A tryptophan on a helix, with a phenylalanine next door, marks this site on an ANR family transcriptional regulator from Aeromonas. The binder is an antibody Fv, numbered sequentially along each chain. Nothing here has been assayed: structures and binding effects are all model predictions.

Target: MRKPFNPKGFAALSQRAIRHEENGEWLKGAQVWKLAIRAAKTSSEWFTANARRDFCLRNIPTVSTTQQEAV

Starting Fv: VH: EVQLVESGGGVVQPGGSLRLSCAASGFTFGDSYMSWIRQAPGKGLEWVSGIFGGDDVTYYRDSVKGRFTISRDNSRKTLYLQMNSLRAEDTAVYYCARGRFSREEFSFFDYWGQGTTVTVSS VL: DIVMTQTPLSLPVTPGEPASISCRSNQDLLGDNGFTYLEWYLQKPGQSPRLLIYKASDRFSGVPDRFSGSGAGTDFTLRISRVEAEDVGVYYCMQGYQLSATFGQGTKVDIK

Co-folded model of the target and the binder:
Amino acid sequence: MRKPFNPKGFAALSQRAIRHEENGEWLKGAQVWKLAIRAAKTSSEWFTANARRDFCLRNIPTVSTTQQEAV
Amino acid sequence: EVQLVESGGGVVQPGGSLRLSCAASGFTFGDSYMSWIRQAPGKGLEWVSGIFGGDDVTYYRDSVKGRFTISRDNSRKTLYLQMNSLRAEDTAVYYCARGRFSREEFSFFDYWGQGTTVTVSS
Amino acid sequence: DIVMTQTPLSLPVTPGEPASISCRSNQDLLGDNGFTYLEWYLQKPGQSPRLLIYKASDRFSGVPDRFSGSGAGTDFTLRISRVEAEDVGVYYCMQGYQLSATFGQGTKVDIK
Repeated sequence: MRKPFNPKGFAALSQRAIRHEENGEWLKGAQVWKLAIRAAKTSSEWFTANARRDFCLRNIPTVSTTQQEAV
Repeated sequence: EVQLVESGGGVVQPGGSLRLSCAASGFTFGDSYMSWIRQAPGKGLEWVSGIFGGDDVTYYRDSVKGRFTISRDNSRKTLYLQMNSLRAEDTAVYYCARGRFSREEFSFFDYWGQGTTVTVSS
Repeated sequence: DIVMTQTPLSLPVTPGEPASISCRSNQDLLGDNGFTYLEWYLQKPGQSPRLLIYKASDRFSGVPDRFSGSGAGTDFTLRISRVEAEDVGVYYCMQGYQLSATFGQGTKVDIK
């Protein structure tokens, strides 16, 4: 049976975060996954949201330290 | 070796407040899951609250939500439980515990303290 | 509201003999990540609890191999292959499927 829709619940927040990932919006995805962590009620939800937030953070583009120091 | 030492228990009237402390050593405190579990006299174990390291995300059993606050001080390696609006049913030995919440090692309460006793009576 | 039900609640044992404790949950403890969120604890007389088994069947460090956990879904068993006098105490199962963990009522293991 389908669960009631809750826009502040884990399922809704994870869907929002996944859409940000699909659009390459890594910082926004990480921020929504952080909200999902706080909304988690099960251990597997907590693990999933943490793994996805960390994945988003690792995908944020970085600038070479050598190029930055040359400026 | 992991060590956890609780303190701050005592006797208090209903409606009163107490702050429990748990001094931790022997592990990386700031990254761990920490929790409070209680045991009423002659009764079983009851999880009260937990806090995850990193972002300090907190969780509470429903019966203490809004009355109890879990927190941690990473520089002092100390876990706290602020207990307000205490009730007779909060009378128990309170244990702090460490857990591991990694992808490879997952356990809720792998090391426990000795406990501190809270008595709420009029 | 995950309820953990242990049987028996009292278990007299003779040293050297096997013992088993049953734990049942009112819902499946298998998470979407493939972990079974079932743990076993022992509280010896006058002591704080200690972890024995996590993930239904994994022994925690330092736990003797006479302790084993088995089961899946909603039905779990802790087995002691050869009970020793030091094994007396109260055994608890616990579900961690929800972050709001809950324990069984406990099984008091005593020497006959």

Initially, heavy-chain Phe52, Phe101 and Phe106 cover that target pair, Trp46 and Phe47, while light-chain Leu99 lies along the preceding loop. Each mutant is built on the running best, and its mutations are dropped unless it improves on that design.

## Mutant 1

The mutations are heavy-chain Asp55→Glu, Val57→Ser and Ser102→Asp. Asp55 touches target Lys34 and forms a salt bridge with Arg53, Val57 rests on target Arg38, and Ser102 grazes target Phe47.

Once these are in place, the Fv is predicted to bind more tightly, making this the running best. The new side chains make only glancing contacts, and heavy-chain Tyr59 moves its hydrogen bond from the target backbone at Ile37 to Ala40. The contacts don't explain the gain.

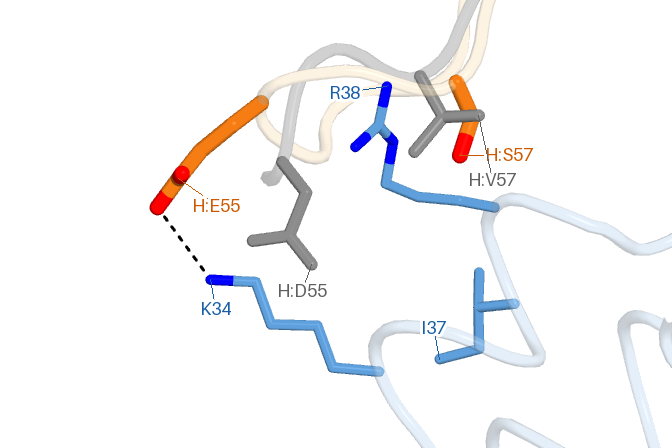
Heavy-chain Asp55→Glu and Val57→Ser, old side chains gray and new orange, with target Lys34, Ile37 and Arg38 in blue. Dashes in these pictures mark polar contacts in a single prediction; the text counts only contacts that most of the models share.

## Mutant 2

Heavy-chain Tyr59→His changes that hydrogen-bond donor. Light-chain Gly31→Ser sits by target Ser44, and light-chain Tyr37→Glu replaces a ring lying against target Ser43 and Phe47.

At a glance, the prediction is that this hurts binding. Neither His59 nor Glu37 keeps a steady contact, and the Fv shifts, plausibly because both tyrosines helped position it.

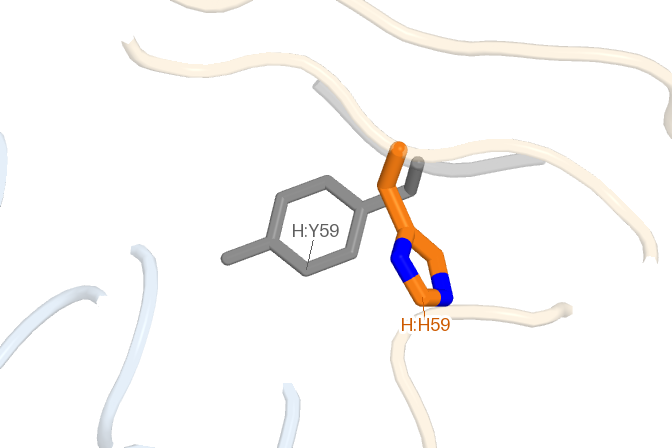
Heavy-chain Tyr59→His, with no target residue near enough to draw.

## Mutant 3

This combines heavy-chain Phe101→Tyr, Arg103→Trp and Phe108→Gln. Phe101 covers both target aromatics, Arg103 sits near the target's like-charged Arg58, and Phe108 brushes target Ser43.

For predicted binding, the set is strongly detrimental. Trp103 reaches target Phe47 and Gln108 hydrogen-bonds to target Ser43, but Tyr101 retains only Trp46 of the pair. Spanning both rings may matter more than those additions.

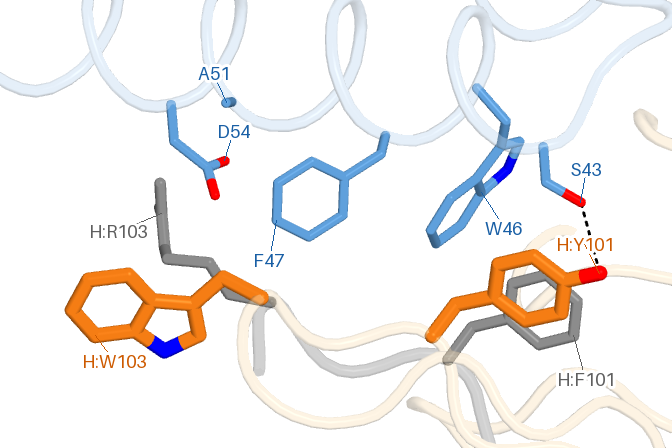
Heavy-chain Phe101→Tyr and Arg103→Trp near target Trp46 and Phe47.

## Mutant 4

Next come heavy-chain Ser57→Arg, Arg103→Phe and Phe106→Leu. Ser57 skims target Ile37 and Arg38, Arg103 neighbours target Arg58, and Phe106 leans on target Phe47.

With these installed, the modelled Fv binds much more loosely. Phe103 and Leu106 find no stable partner, and Arg57 grazes target Arg38, where charge repulsion may contribute.

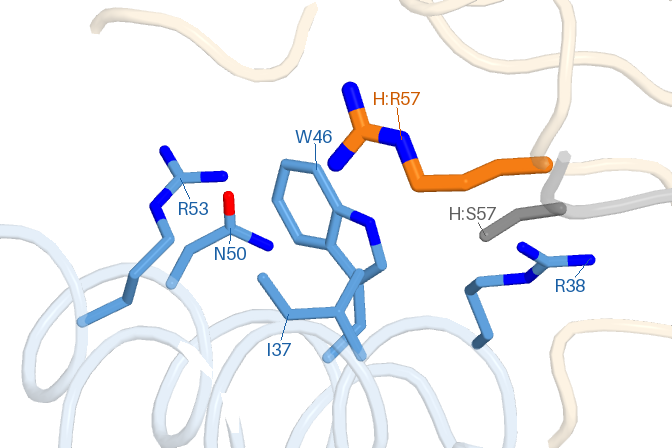
Heavy-chain Ser57→Arg with target Ile37, Arg38 and Arg53.

## Mutant 5

Heavy-chain Phe52→Leu and Tyr59→Met alter contacts with target Trp46 and Ala40, respectively. Light-chain Gly31→Tyr lies by target Ser44, and light-chain Leu99→Thr replaces a residue touching target Ala40 through Ser43 and Trp46.

The short version: this seems to hurt predicted binding badly. The Fv moves, and Leu52, Met59 and Thr99 all meet target Trp46, but Thr99 lacks leucine's backbone hydrogen bond to target Lys41. Releasing the loop is a likely cost.

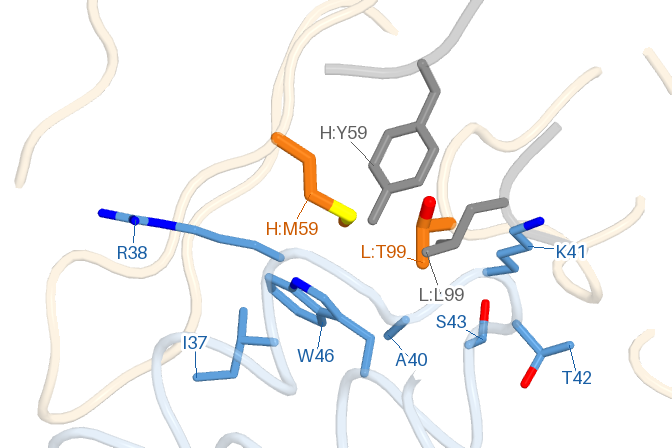
Light-chain Leu99→Thr and heavy-chain Tyr59→Met with target Ala40 through Ser43 and Trp46.

## Mutant 6

Heavy-chain Asp56→Ser and Phe106→Leu join light-chain Gly31→Asp and Tyr37→Arg. Asp56 brushes target Arg38 and Gly31 target Ser44. Both old rings contact target Phe47, with Tyr37 also on target Ser43.

For predicted binding, the combination is beneficial, and it becomes the running best. Leu106 and heavy-chain Arg103 now press on target Phe47, which Arg37 only grazes, and heavy-chain Tyr59 returns to the target's Ile37 backbone. Repacking around Phe47 may help, though Leu106 also appeared in mutant 4, so context seems to matter.

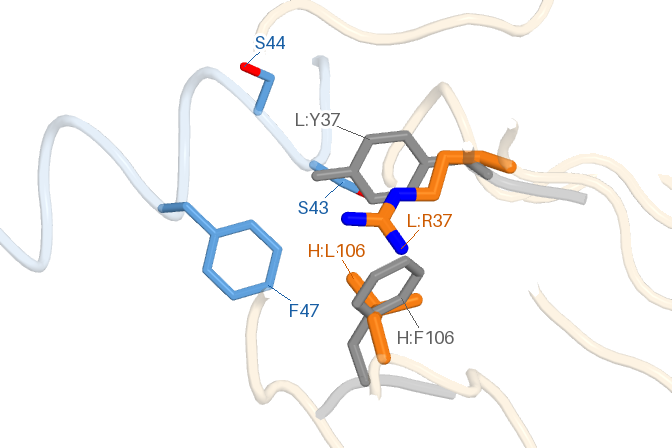
Heavy-chain Phe106→Leu and light-chain Tyr37→Arg with target Ser43, Ser44 and Phe47.

## Mutant 7

Heavy-chain Phe108→Asn and light-chain Asp32→Ser change faint contacts with target Ser43 and Ser44. Light-chain Tyr97→Asn replaces a residue resting on target Thr42 and bonded backbone to backbone with Ser43.

Once mutated, the Fv is expected to bind far more loosely. It cannot be placed reliably, so lost support from the tyrosine ring is only a guess.

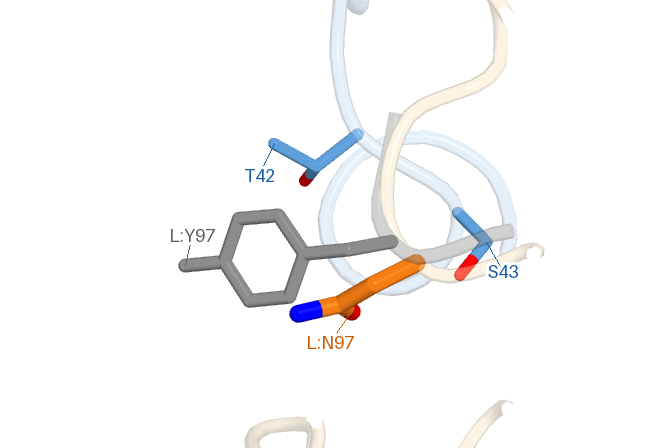
Light-chain Tyr97→Asn beside target Thr42 and Ser43.

## Mutant 8

The heavy chain takes Tyr59→Trp, Arg103→Tyr, Leu106→Ile and Phe108→Trp. Tyr59 bonds to target Ile37, Arg103 and Leu106 touch target Phe47, and Phe108 skims target Ser43.

On a quick pass, predicted binding suffers greatly. Trp59, Ile106 and Trp108 all reach target Phe47 in a shifted pose, while heavy-chain Glu55 loses the salt bridge it has with target Lys34 in the running best. The bulkier rings may displace the Fv.

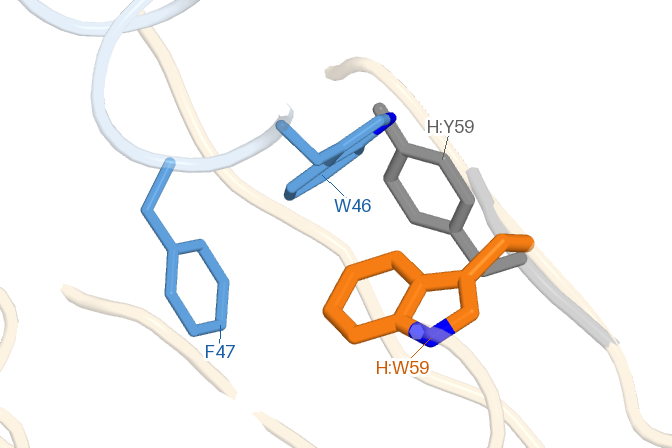
Heavy-chain Tyr59→Trp with target Trp46 and Phe47.

## Mutant 9

Here the heavy chain carries Tyr33→Phe, Phe52→Ile, Asp102→Ser and Leu106→Phe. Tyr33 has no lasting contact and Phe52 sits on target Trp46, while Asp102 brushes target Phe47 and Leu106 packs against it.

For modelled binding, this is highly detrimental. Phe33 and Ile52 touch both target aromatics, but the Fv moves and loses contacts with target Lys34, Ile37 and Ala40. Extra aromatic coverage apparently doesn't compensate.

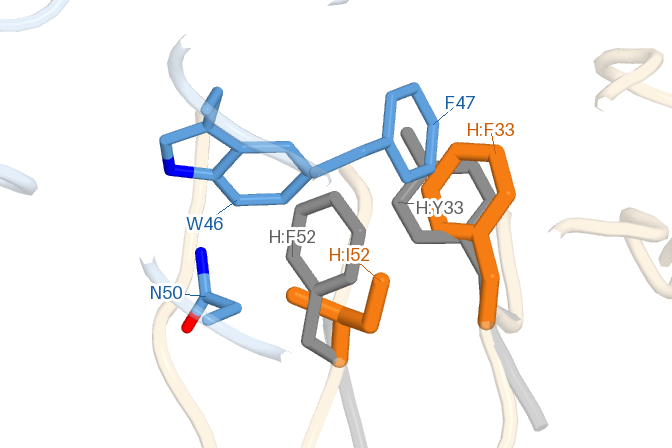
Heavy-chain Phe52→Ile and Tyr33→Phe with target Trp46, Phe47 and Asn50.

## Mutant 10

Heavy-chain Phe52→Tyr and Phe101→Glu accompany light-chain Arg37→Pro. Both phenylalanines contact target Trp46, and Phe101 also covers target Phe47, which Arg37 grazes.

With these in, predicted binding is far looser. The pose changes, Tyr52 extends to target Asn50, Pro37 loses touch, and Glu101 keeps only target Phe47. A carboxylate probably suits this hydrophobic patch poorly.

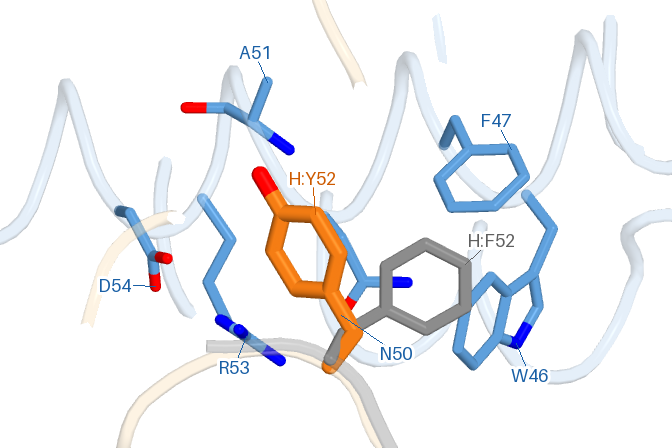
Heavy-chain Phe52→Tyr near target Trp46, Phe47 and Asn50.

## Mutant 11

Heavy-chain Tyr59→Phe removes the hydroxyl bonded to target Ile37. Light-chain Asp31→Glu and Leu99→Arg change, respectively, a faint contact with target Ser44 and the packing along the target loop.

In brief, this looks very damaging to predicted binding. Glu31 gains hydrogen bonds to target Ser44, but Phe59 disengages and Arg99 holds only target Ser43 and Trp46. The Fv shifts, probably for want of its anchors on the target backbone.

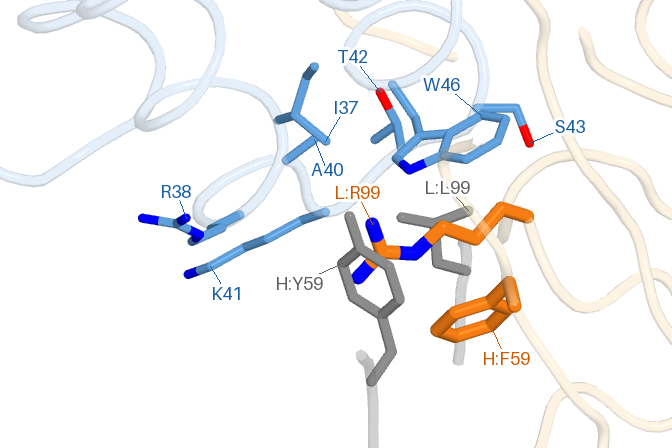
Light-chain Leu99→Arg and heavy-chain Tyr59→Phe with target Ile37, Lys41, Ser43 and Trp46.

## Mutant 12

Heavy-chain Phe52→Ile and Phe101→Pro replace the rings on target Trp46. Light-chain Asp31→Gly and Gln98→Leu alter glancing contacts along target Lys41 through Ser44.

For computed binding, the set is severely detrimental. No dependable pose emerges to explain why, though proline could distort the heavy-chain loop on top of the lost rings.

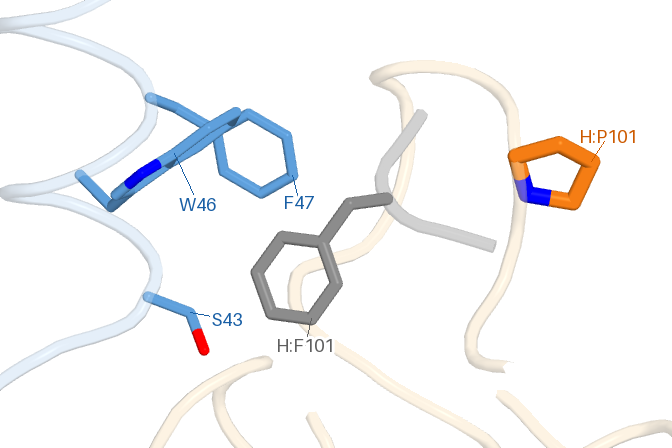
Heavy-chain Phe101→Pro with target Ser43, Trp46 and Phe47.

## Mutant 13

The light chain takes Asn33→Thr, Gly96→Thr and Leu99→Phe. Asn33 skims target Ser44 and Phe47, Gly96's backbone bonds to target Ser43, and Leu99 lines the target loop.

Once these are made, the Fv is predicted to hold much more loosely. Thr96 preserves its bond, but Phe99 engages only target Ser43 and Trp46. Hydrophobicity alone seems insufficient there, suggesting that leucine's shape matters.

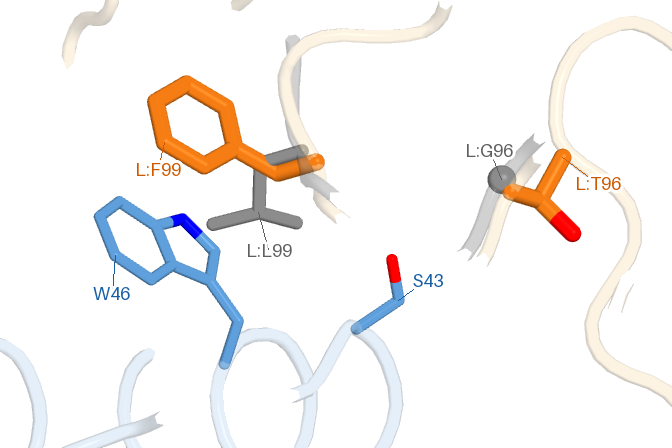
Light-chain Leu99→Phe and Gly96→Thr with target Ser43 and Trp46.

## Mutant 14

Heavy-chain Phe52→Tyr, Ser57→Asn and Phe101→Leu come together. Both rings rest on target Trp46, which Ser57 brushes along with target Ile37 and Arg38.

The quick read is a large predicted loss. Leu101 still touches both target aromatics, while Tyr52 and Asn57 hydrogen-bond to target Asp54 and Asn50, respectively. These bonds may favor the shifted pose, which gives up contacts with target Lys34, Ile37 and Ala40.

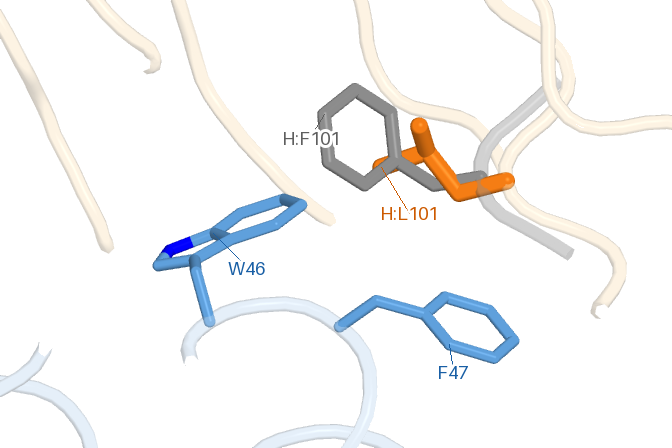
Heavy-chain Phe101→Leu against target Trp46 and Phe47.

## Mutant 15

Heavy-chain Ser57→Ala joins light-chain Gly96→Arg, Leu99→Thr and Ser100→Arg. Gly96 bonds to target Ser43 and Leu99 holds the target loop, while the two binder serines touch little or nothing.

For predicted binding, this is very detrimental. The pose is too uncertain to read contacts from, but two arginines could crowd the light-chain loop.

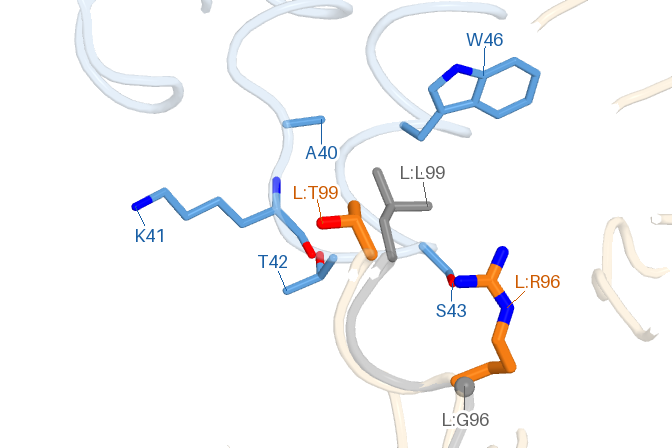
Light-chain Leu99→Thr and Gly96→Arg with target Ala40 through Ser43 and Trp46.

## Mutant 16

Heavy-chain Phe101→Val and Arg103→Ile come with light-chain Leu99→Thr. Phe101 spans the target aromatics, Arg103 touches target Phe47, and Leu99 follows the target loop.

With these changes, the modelled Fv binds more loosely. In a shifted pose, Val101 keeps only target Phe47, Thr99 only target Trp46, and Ile103 meets target Ser44. Valine and threonine are probably too short to bridge the same surfaces.

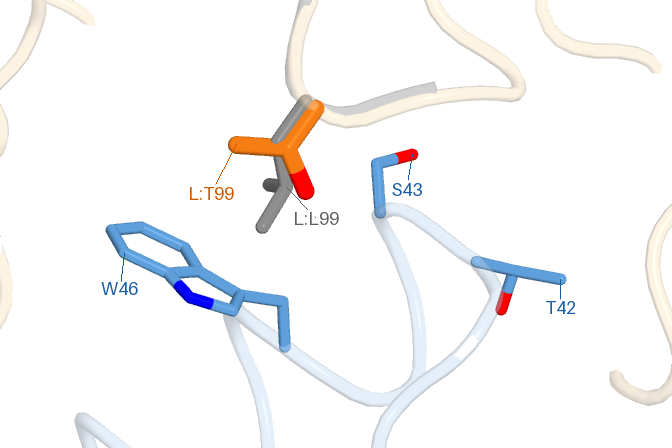
Light-chain Leu99→Thr near target Thr42, Ser43 and Trp46.

## What the target wants

The overall best is mutant 6, with a confidently modelled interface and far better predicted binding than the start. It carries heavy-chain Asp55→Glu, Asp56→Ser, Val57→Ser, Ser102→Asp and Phe106→Leu, plus light-chain Gly31→Asp and Tyr37→Arg.

Final Fv: VH: EVQLVESGGGVVQPGGSLRLSCAASGFTFGDSYMSWIRQAPGKGLEWVSGIFGGESSTYYRDSVKGRFTISRDNSRKTLYLQMNSLRAEDTAVYYCARGRFDREELSFFDYWGQGTTVTVSS VL: DIVMTQTPLSLPVTPGEPASISCRSNQDLLDDNGFTRLEWYLQKPGQSPRLLIYKASDRFSGVPDRFSGSGAGTDFTLRISRVEAEDVGVYYCMQGYQLSATFGQGTKVDIK

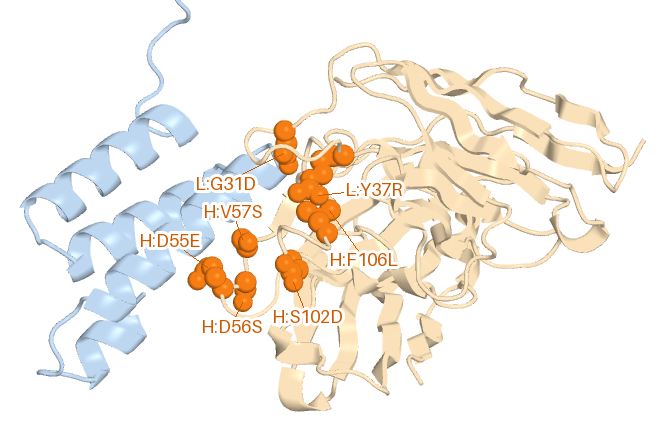
The whole complex, target pale blue and Fv pale orange, with side chains that differ from the start as orange spheres.

Mutations always came in groups, so individual preferences are inferences. The predictions favor heavy-chain Phe52 and Phe101 on target Trp46, with heavy-chain Phe101, Arg103 and Leu106 around target Phe47. They favor light-chain Leu99 fitted along the target loop and backbone-bonded to its Lys41, with the backbones of light-chain Gly96 and Tyr97 holding target Ser43. At the edge, they favor heavy-chain Tyr59's hydroxyl on the target backbone and acidic heavy-chain Glu55 beside target Lys34.

They disfavor replacing light-chain Leu99 or heavy-chain Phe52, Tyr59 and Phe101, even with similar side chains, and adding contacts on the aromatic pair at the cost of the grip on target Lys34, Ile37 and the loop.